Mutating a minibinder against a Megasphaera replication-associated protein

The target is the replication-associated protein ORF2/G2P domain-containing protein from Megasphaera.

Target sequence, which may be one domain of the protein: MIPRSFIREKRIYCGSFLEVEIYRVYDITKKGRKEKKQKSSLKMIQANEKNARKKLRRKIVANFDKGDYVVHLTYAPEFLPESPEEAETILTNYFRRINNRRKKEGLPKMKYIAVTEWKEKDGGKMYRLHHHVIMDGALCRDTIEELWTAPRRKGEKVRPSLGYVNVNRLQPSETGFTDLANYLTKGIPNKRRWRASQGLKEPVVKKSDYRWSGKKLNEMAALVDVNTEWEKLYPEYWYSKATTKLDEMRGWMISVVMRKKESDVRNAENRHTGNIARVERIRPGQSCKRTKRKQDEP

Starting minibinder sequence: MRRFSEFSEEELREILREFMEDSEVPPKYFGKLLRVLLSGDEDERFEIFGRNSIVNLAFFDLMSFVHEKASQ

Predicted starting complex, target first:
Amino acid sequence: MIPRSFIREKRIYCGSFLEVEIYRVYDITKKGRKEKKQKSSLKMIQANEKNARKKLRRKIVANFDKGDYVVHLTYAPEFLPESPEEAETILTNYFRRINNRRKKEGLPKMKYIAVTEWKEKDGGKMYRLHHHVIMDGALCRDTIEELWTAPRRKGEKVRPSLGYVNVNRLQPSETGFTDLANYLTKGIPNKRRWRASQGLKEPVVKKSDYRWSGKKLNEMAALVDVNTEWEKLYPEYWYSKATTKLDEMRGWMISVVMRKKESDVRNAENRHTGNIARVERIRPGQSCKRTKRKQDEP
Amino acid sequence: MRRFSEFSEEELREILREFMEDSEVPPKYFGKLLRVLLSGDEDERFEIFGRNSIVNLAFFDLMSFVHEKASQ
């Protein structure tokens, strides 16, 4: 007897993005043989590995957004660590110095996800050691760059630079941060270690087994690139991108990424924040009105 | 050791293709990475970086890759 199936809609809320996965799920009942049970366990192991990479990617997207930083850090030859452990110690000290400066400015501890990468040659000697950091953007960019320094040595008046540093504002692509996150979590040609600050948010996941039929799934797979069809289904979001996959057993599977529509308040705040600042400079006698209007917002 | 300026555009295109395959950079970023690699205009690079965080990070990895090629 063929097991019954249903269509699952999995909604993953990742900051300013909604990722939706729509796919057929079979009602699994007792399996008779160990061989069939072994195949199910292998699928579960493969799914768990794929899910772990998805979870890290989604953690990046859920905790960081436009205006945070992407940071590239390298070492001058005289400061190149002799081991990955030494490199992690240097990075920990750098984060401590950033957090000390943030504390002085009344900012909470820094959120970050950091990846250390390197290559090995000739008996395990490291080269091309560098760090990639996604870091919350509350502290001034120049300060983040200036803190990439080693301790002063005898006779030095200032701390020497550890190496090259580049800090830029994080920008989403049309698929959010998917390409960036995949780049940071890609498989090895390089040796890699990663770490994260404590307390990062997990994405909110909601499932529905009743909003989609097999017929609707097939129809939407044919309309996968039609943005208005997706925006009808998820009206608080703009369509960004969708992909489909046809599986012989499961039929169509759809993955769609959508971006949260800027609220009327956010668009008005961007215009009002800029306009309020400009209007305050332009209309000094009207500042009380602008202050009262701002206080009346929800 | 060759200086970066001693690479021809054709050589840099090939180095970029090799880098992108080795580092699994999506092919759609080839044009932007090439523009940043060949540009002498810092403002143009900043504009591209400001719109493309993956291009920003990948570019600095690419520069390390080019430097490695220059030492061969």
């Amino acid at each position: 007897m063929i097991p019954r199936s249903f269509i699952r809609e999995k909604r993953i809320y990742c900051g300013s993005f909604l990722e939706v996965e729509i796919y057929r799920v079979y009602d699994i009942t007792k399996k008779g043989r160990k061989e069939k049970k072994q195949k199910s366990s292998l699928k579960m192991i493969q799914a768990n590995e794929k899910n772990a990479r998805k979870k890290l990617r989604r953690k990046i997207v859920a905790n960081f957004d436009k205006g945070d930083y992407v940071v590239h850090l390298t070492y001058a030859p005289e400061f190149l660590p002799e081991s990955p452990e030494e490199a992690e110690t240097i990075l920990t000290n750098y984060f401590r110095r950033i957090n000390n400066r943030r504390k002085k400015e009344g900012l909470p501890k820094m959120k970050y996800i950091a990846v250390t990468e390197w290559k090995e040659k000739d008996g395990g000697k490291m080269y091309r050691l560098h760090h990639h950091v996604i870091m919350d953007g509350a502290l001034c960019r120049d300060t983040i760059e200036e803190l990439w320094t080693a301790p002063r040595r005898k006779g030095e008046k200032v701390r020497p630079s550890l190496g090259y540093v580049n800090v830029n504002r994080l920008q989403p692509s049309e698929t959010g941060f998917t390409d960036l996150a995949n780049y940071l979590t890609k498989g090895i040609p390089n040796k890699r270690r990663w770490r994260a600050s404590q307390g990062l948010k997990e994405p909110v996941v909601k499932k529905s087994d009743y909003r989609w039929s097999g017929k609707k799934l097939n129809e939407m797979a044919a309309l996968v690139d039609v943005n208005t069809e997706w925006e009808k289904l998820y009206p608080e979001y703009w369509y960004s991108k969708a992909t489909t996959k046809l599986d012989e057993m499961r039929g169509w599977m759809i993955s769609v990424v959508m971006r949260k529509k800027e609220s009327d308040v956010r668009n008005a705040e961007n215009r009002h924040t800029g306009n309020i600042a400009r209007v305050e400079r332009i209309r000094p006698g009207q500042s009380c009105k602008r202050t009262k209007r701002k206080q009346d917002e929800p | 050791m060759r200086r970066f300026s001693e690479f021809s555009e054709e050589e840099l295109r090939e180095i970029l293709r090799e880098f992108m395959e080795d580092s699994e950079v999506p092919p759609k970023y080839f044009g932007k990475l090439l523009r940043v690699l060949l540009s002498g205009d810092e403002d143009e690079r900043f504009e591209i970086f400001g719109r493309n965080s993956i291009v920003n990070l990948a570019f600095f990895d690419l520069m390390s890759f080019v430097h490695e090629k220059a030492s061969q």

Every structure here, and every verdict on whether a mutation helps, harms or spares binding, comes from computation rather than measurement.

Trial 1 makes F60M and H67K in the starting binder, and predicted affinity rises. On the binder's fourth helix, M60 lies against target H72, Y164 and N166, as the phenylalanine did, while position 67 has no lasting contact before or after. Binder S53 gains a hydrogen bond to the backbone of target R169. Flexible methionine may fit better than a rigid ring, though neither mutation is tested alone. This design becomes the reference, the best so far, on which trials build until another surpasses it.

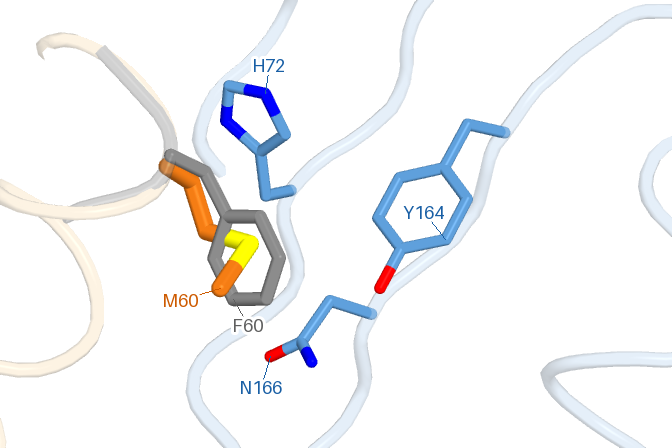
F60M beside target H72, Y164 and N166, with the old side chain gray, the new one orange and target residues blue. Dashes in these pictures mark polar contacts in a single prediction; the discussion ignores those that don't recur across predictions.

Trial 2 pairs E24D with M60D, and predicted affinity falls steeply. In the reference, the binder's loop residue E24 rests against target K186, but the variant cannot be placed reliably, so its contacts are unknown. A plausible cost is putting a short, charged aspartate, which prefers water, where methionine supplied nonpolar packing.

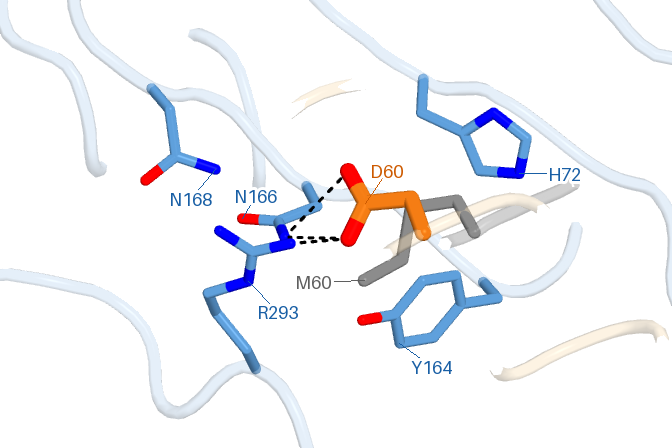
M60D with target H72, Y164, N166, N168 and R293.

Trial 3, with A58V and M60T, is inferior by the score. On the fourth helix, V58 meets target Y183 as alanine did. T60 keeps target H72 but loses Y164 and N166, and binder E24, I54 and D61 lose contacts with target K186, Y183 and H130, respectively. Threonine may be too short, and both new residues branch near the backbone, which suits helices poorly.

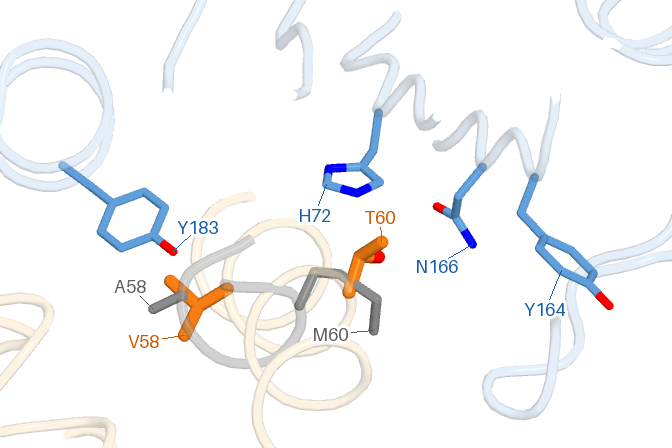
M60T and A58V with target H72, Y164, N166 and Y183.

Trial 4 combines F19L, E24L and S53Q, and predicted affinity falls far below the reference. No dependable binding arrangement emerges. Beforehand, F19 on the first helix only grazes target R128 and Y183, whereas S53 on the fourth hydrogen-bonds to the target backbone at R169 and Q171. Glutamine may be too long for those close bonds, although the other mutations could share the blame.

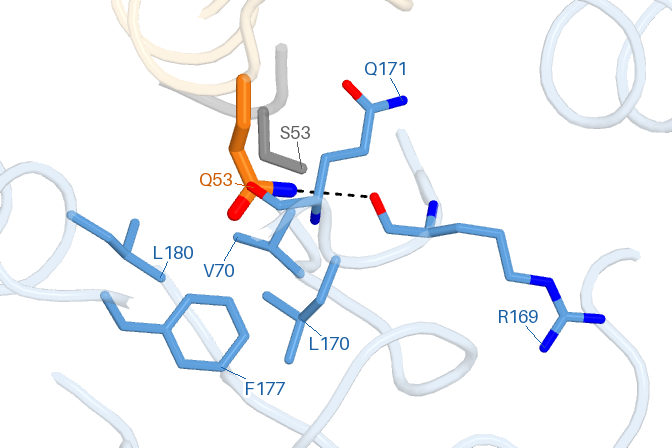
S53Q among target V70, R169, Q171 and L180.

Trial 5 introduces I54A, L57F and A58E, and the result is far inferior by the score. The variant's placement is uncertain. In the reference these fourth-helix residues form a nonpolar face: I54 touches target D179, L180 and Y183, L57 touches V70, H132 and L184, and A58 touches Y183. Reshaping that face while adding a charge probably spoils the fit.

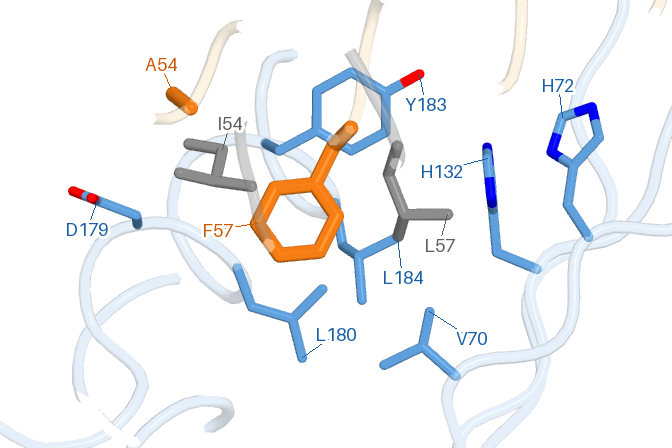
L57F and I54A with target V70, H132, D179, L180, Y183 and L184.

Trial 6 makes D22K, I54V and A58S, and predicted affinity falls sharply, leaving no trustworthy model of the complex. D22, on the binder's first helix, forms salt bridges with target K119 and R128 in the reference, so lysine there likely turns attraction into repulsion. The other mutations make the face against target Y183 smaller and more polar, which may add to the loss.

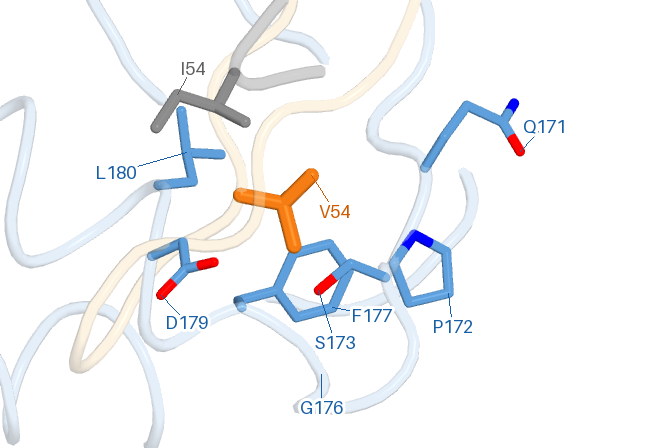
I54V, with the variant laid onto the reference pose, near target Q171, S173, D179 and L180.

Trial 7 tests L57I with D61L and proves greatly inferior by the score. Again the binder cannot be positioned with confidence. In the reference, D61 on the fourth helix hydrogen-bonds to target H130, H132 and Y183. Leucine cannot make those bonds, which may outweigh any relief from removing a negative charge near target E117. The altered branching at binder position 57 could also matter.

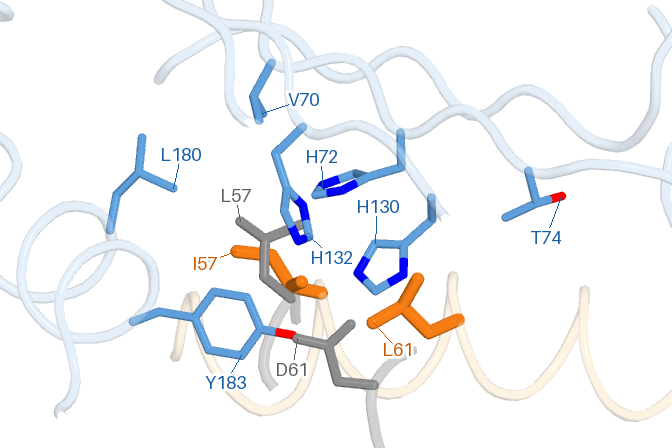
L57I and D61L with target V70, H72, H130, H132 and Y183.

Trial 8 brings together S53P, I54A and M60S, and predicted affinity falls. P53 trades serine's hydrogen bonds for packing against target Q171 and L180, and A54 retains only target D179. S60 keeps target H72 and hydrogen-bonds to N166, but loses Y164. The binder shifts, giving up the salt bridge from its D22 to target K119 and the hydrogen bond from its Y29 to target D179. New hydrogen bonds elsewhere apparently do not compensate.

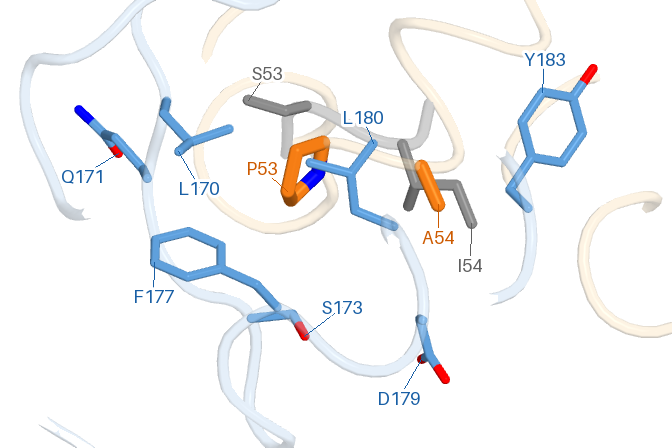
S53P and I54A with target Q171, D179, L180 and Y183.

Trial 9 makes F49A alone and is superior by the score. Neither side chain at this third-helix position holds a stable contact with the target, so the effect is probably indirect. Binder S53 gains a backbone-to-backbone hydrogen bond with target Q171 and packing against L180, while binder D61 loses both its proximity to target E117 and its bond to H130. Removing the ring may let the neighboring helix settle differently. F49A joins the reference.

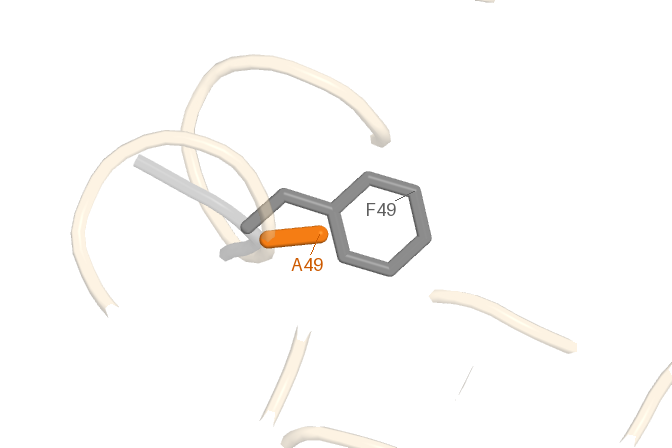
F49A, with no target residue near enough to be drawn.

In trial 10 the mutation is A58G, and predicted affinity falls. Both residues merely brush target Y183, so the direct contact explains little. Among several nearby changes, binder S53 loses its bond to target R169, and binder L57 exchanges target H72 for L180. Glycine's flexibility may weaken the helix that presents these residues.

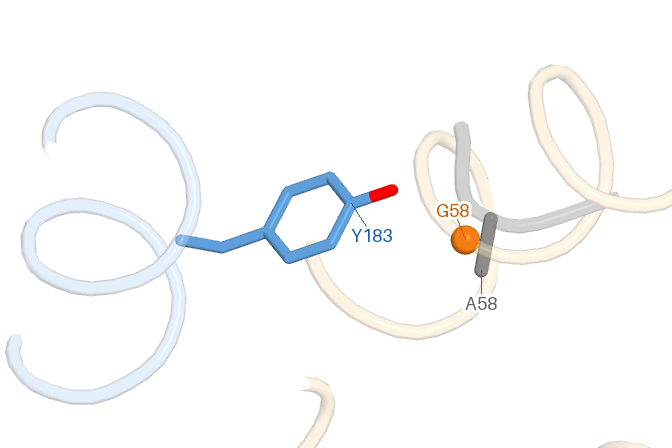
A58G beside target Y183.

Trial 11 combines R35E, I54A and A58M, and predicted affinity rises. Position 35, on the second helix, has no persistent target contact with either charge. A54 keeps target D179 and L180 but releases Y183, against which the longer M58 now packs. The binder shifts, its N56 bonding to target N168 and its L57 reaching L180, while contacts with target R169 and H72 are lost from S53 and L57, respectively.

Earlier, I54A appeared in two losing designs, with glutamate or alanine at position 58. Methionine may cover the surface that isoleucine vacates, but no variant isolates that effect. All three mutations pass into the reference.

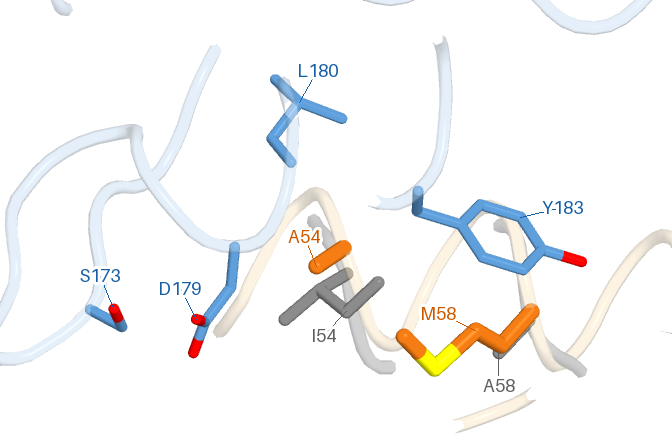
I54A and A58M with target S173, D179, L180 and Y183.

Trial 12, carrying E24D, M60S and E68S, is inferior by the score. Binder position 24 hardly meets target K186 either way. S60 still touches target H72 and hydrogen-bonds to N166, but offers less nonpolar surface. Farther along the fourth helix, S68 loses glutamate's salt bridge with target R128 and its packing on Y127. Either loss could explain the outcome, which a new salt bridge from binder D43 to target R293 does not prevent.

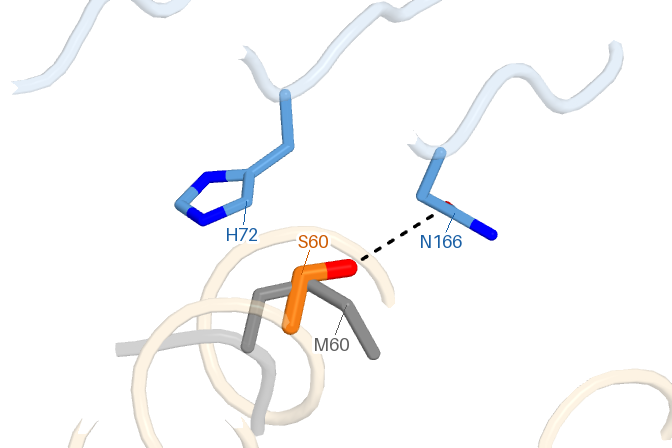
M60S beside target H72 and N166.

Trial 13 makes Y29R and L57N, and predicted affinity falls a long way. On the second helix, R29 replaces tyrosine's hydrogen bond and packing at target D179 with a salt bridge. N57 hydrogen-bonds to target H132 and still touches L180 and Y183, but loses V70 and L184. Burying a polar amide in this largely nonpolar pocket is a likely penalty, though losing the tyrosine may contribute.

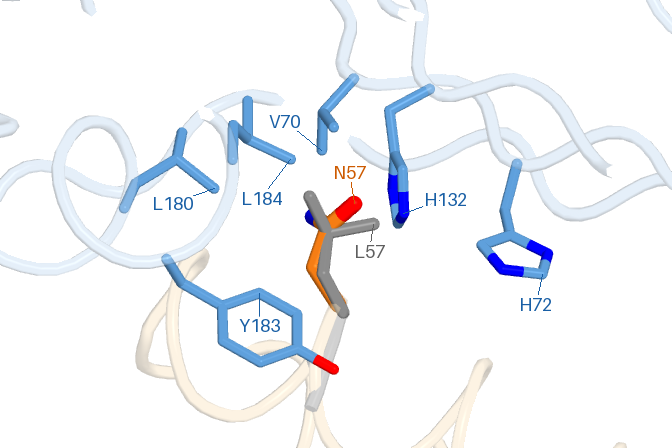
L57N among target V70, H132, L180, Y183 and L184.

Trial 14 pairs L57F with M60L, and predicted affinity is essentially unchanged. F57 keeps all of leucine's partners and adds target V71 and H72, while L60 meets target H72 and N166 as methionine does. Both sites seem to accept another sizable nonpolar residue, at least together, which suggests that L57F alone may not explain trial 5. The extra contacts bring no clear gain, and the reference keeps L57 and M60.

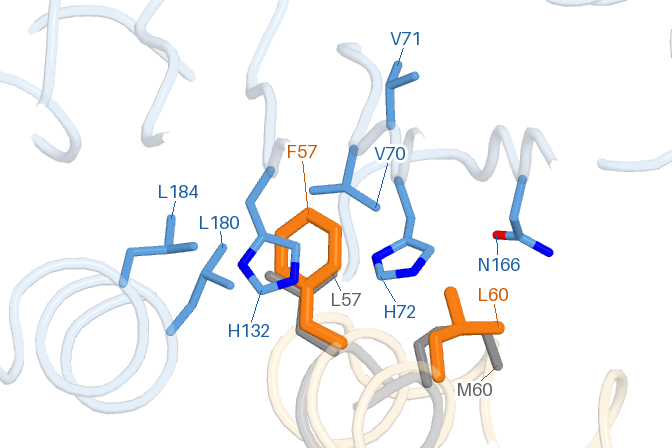
L57F and M60L with target V70, V71, H72, H132 and N166.

Trial 15 introduces F19R, S53R and A54K, and the design is far inferior by the score. Its position on the target is unresolved. In the reference, binder F19 only skims target Y183, but S53 and A54 both sit against target L180. Long, charged side chains probably cannot fit that close approach, even with the acidic target D179 nearby.

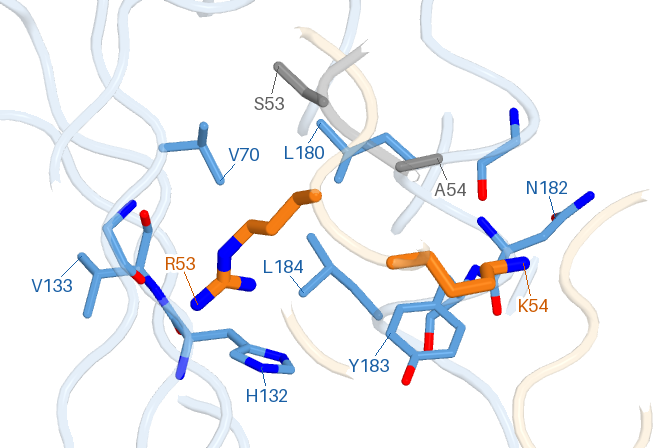
S53R and A54K, with the variant laid onto the reference pose, among target V70, H132, D179, L180 and Y183.

Trial 16 tests G50Y with D61H, and predicted affinity falls heavily. On the third helix, Y50 turns glycine's faint contact into packing on target N168, Q171 and P284, with a hydrogen bond to Q171. H61 preserves the bonds to target H130, H132 and Y183, while binder L57 loses target V70. These contacts do not readily explain so large a fall; crowding or the loss of aspartate's charge may be responsible.

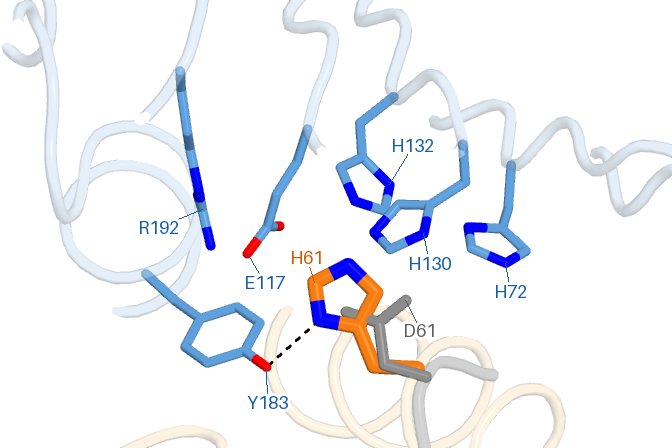
D61H with target H72, E117, H130, H132 and Y183.

Trial 17 makes the single mutation S53Y and is much inferior by the score. No reliable complex is predicted. In the reference, serine touches target L180 and bonds to the backbone of Q171 through both its side chain and its own backbone. A bulky ring would probably force the chains apart, in keeping with the losses of designs carrying glutamine or arginine here.

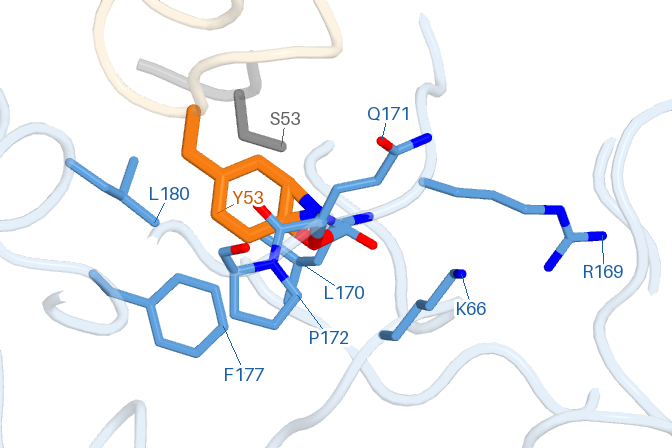
S53Y with target R169, L170, Q171, F177 and L180.

The best design overall is the one from trial 11, which carries R35E, F49A, I54A, A58M, F60M and H67K. It is far superior to the start by the score, and its interface is predicted with confidence.

Final sequence: MRRFSEFSEEELREILREFMEDSEVPPKYFGKLLEVLLSGDEDERFEIAGRNSAVNLMFMDLMSFVKEKASQ

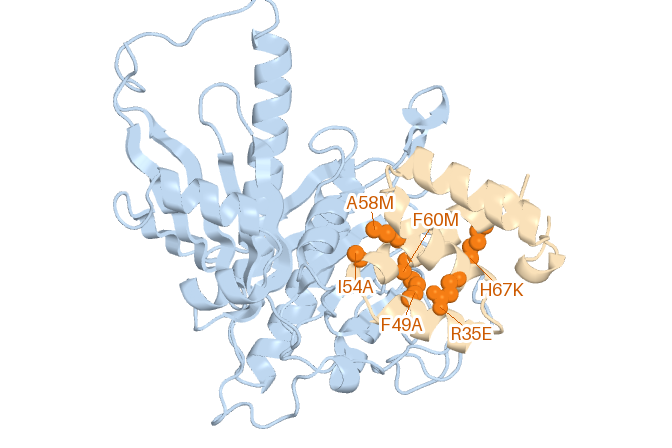
The whole final complex, with the target pale blue, the binder pale orange and side chains that differ from the start as orange spheres.

The predictions favor a binder whose fourth helix carries the interface. They call for a small serine at position 53 to bond with the backbone of target Q171, and for leucine, or perhaps phenylalanine, at 57 to fill the pocket of target V70, H132, L180, Y183 and L184. Alanine at 54 does well together with methionine at 58, which covers target Y183. Position 60 suits methionine, or possibly leucine, against target H72 and N166. Off the contact surface, alanine is preferred to phenylalanine at binder position 49.

The favored design also keeps its polar anchors. Binder D61 bonds to target H130, H132 and Y183, and binder N56 to target N166 and N168. The binder's acidic D22 pairs with target K119 and R128, E68 with R128, and E47 with R278, while its K28 and Y29 engage target D179. None of these anchors is tested alone. The clearest predicted liabilities are a bulky residue at binder position 53 and glycine at 58. Combined mutations also argue against a polar residue at 57, short polar or charged residues at 60, lysine at 22 or 54, and replacing the aspartate at 61.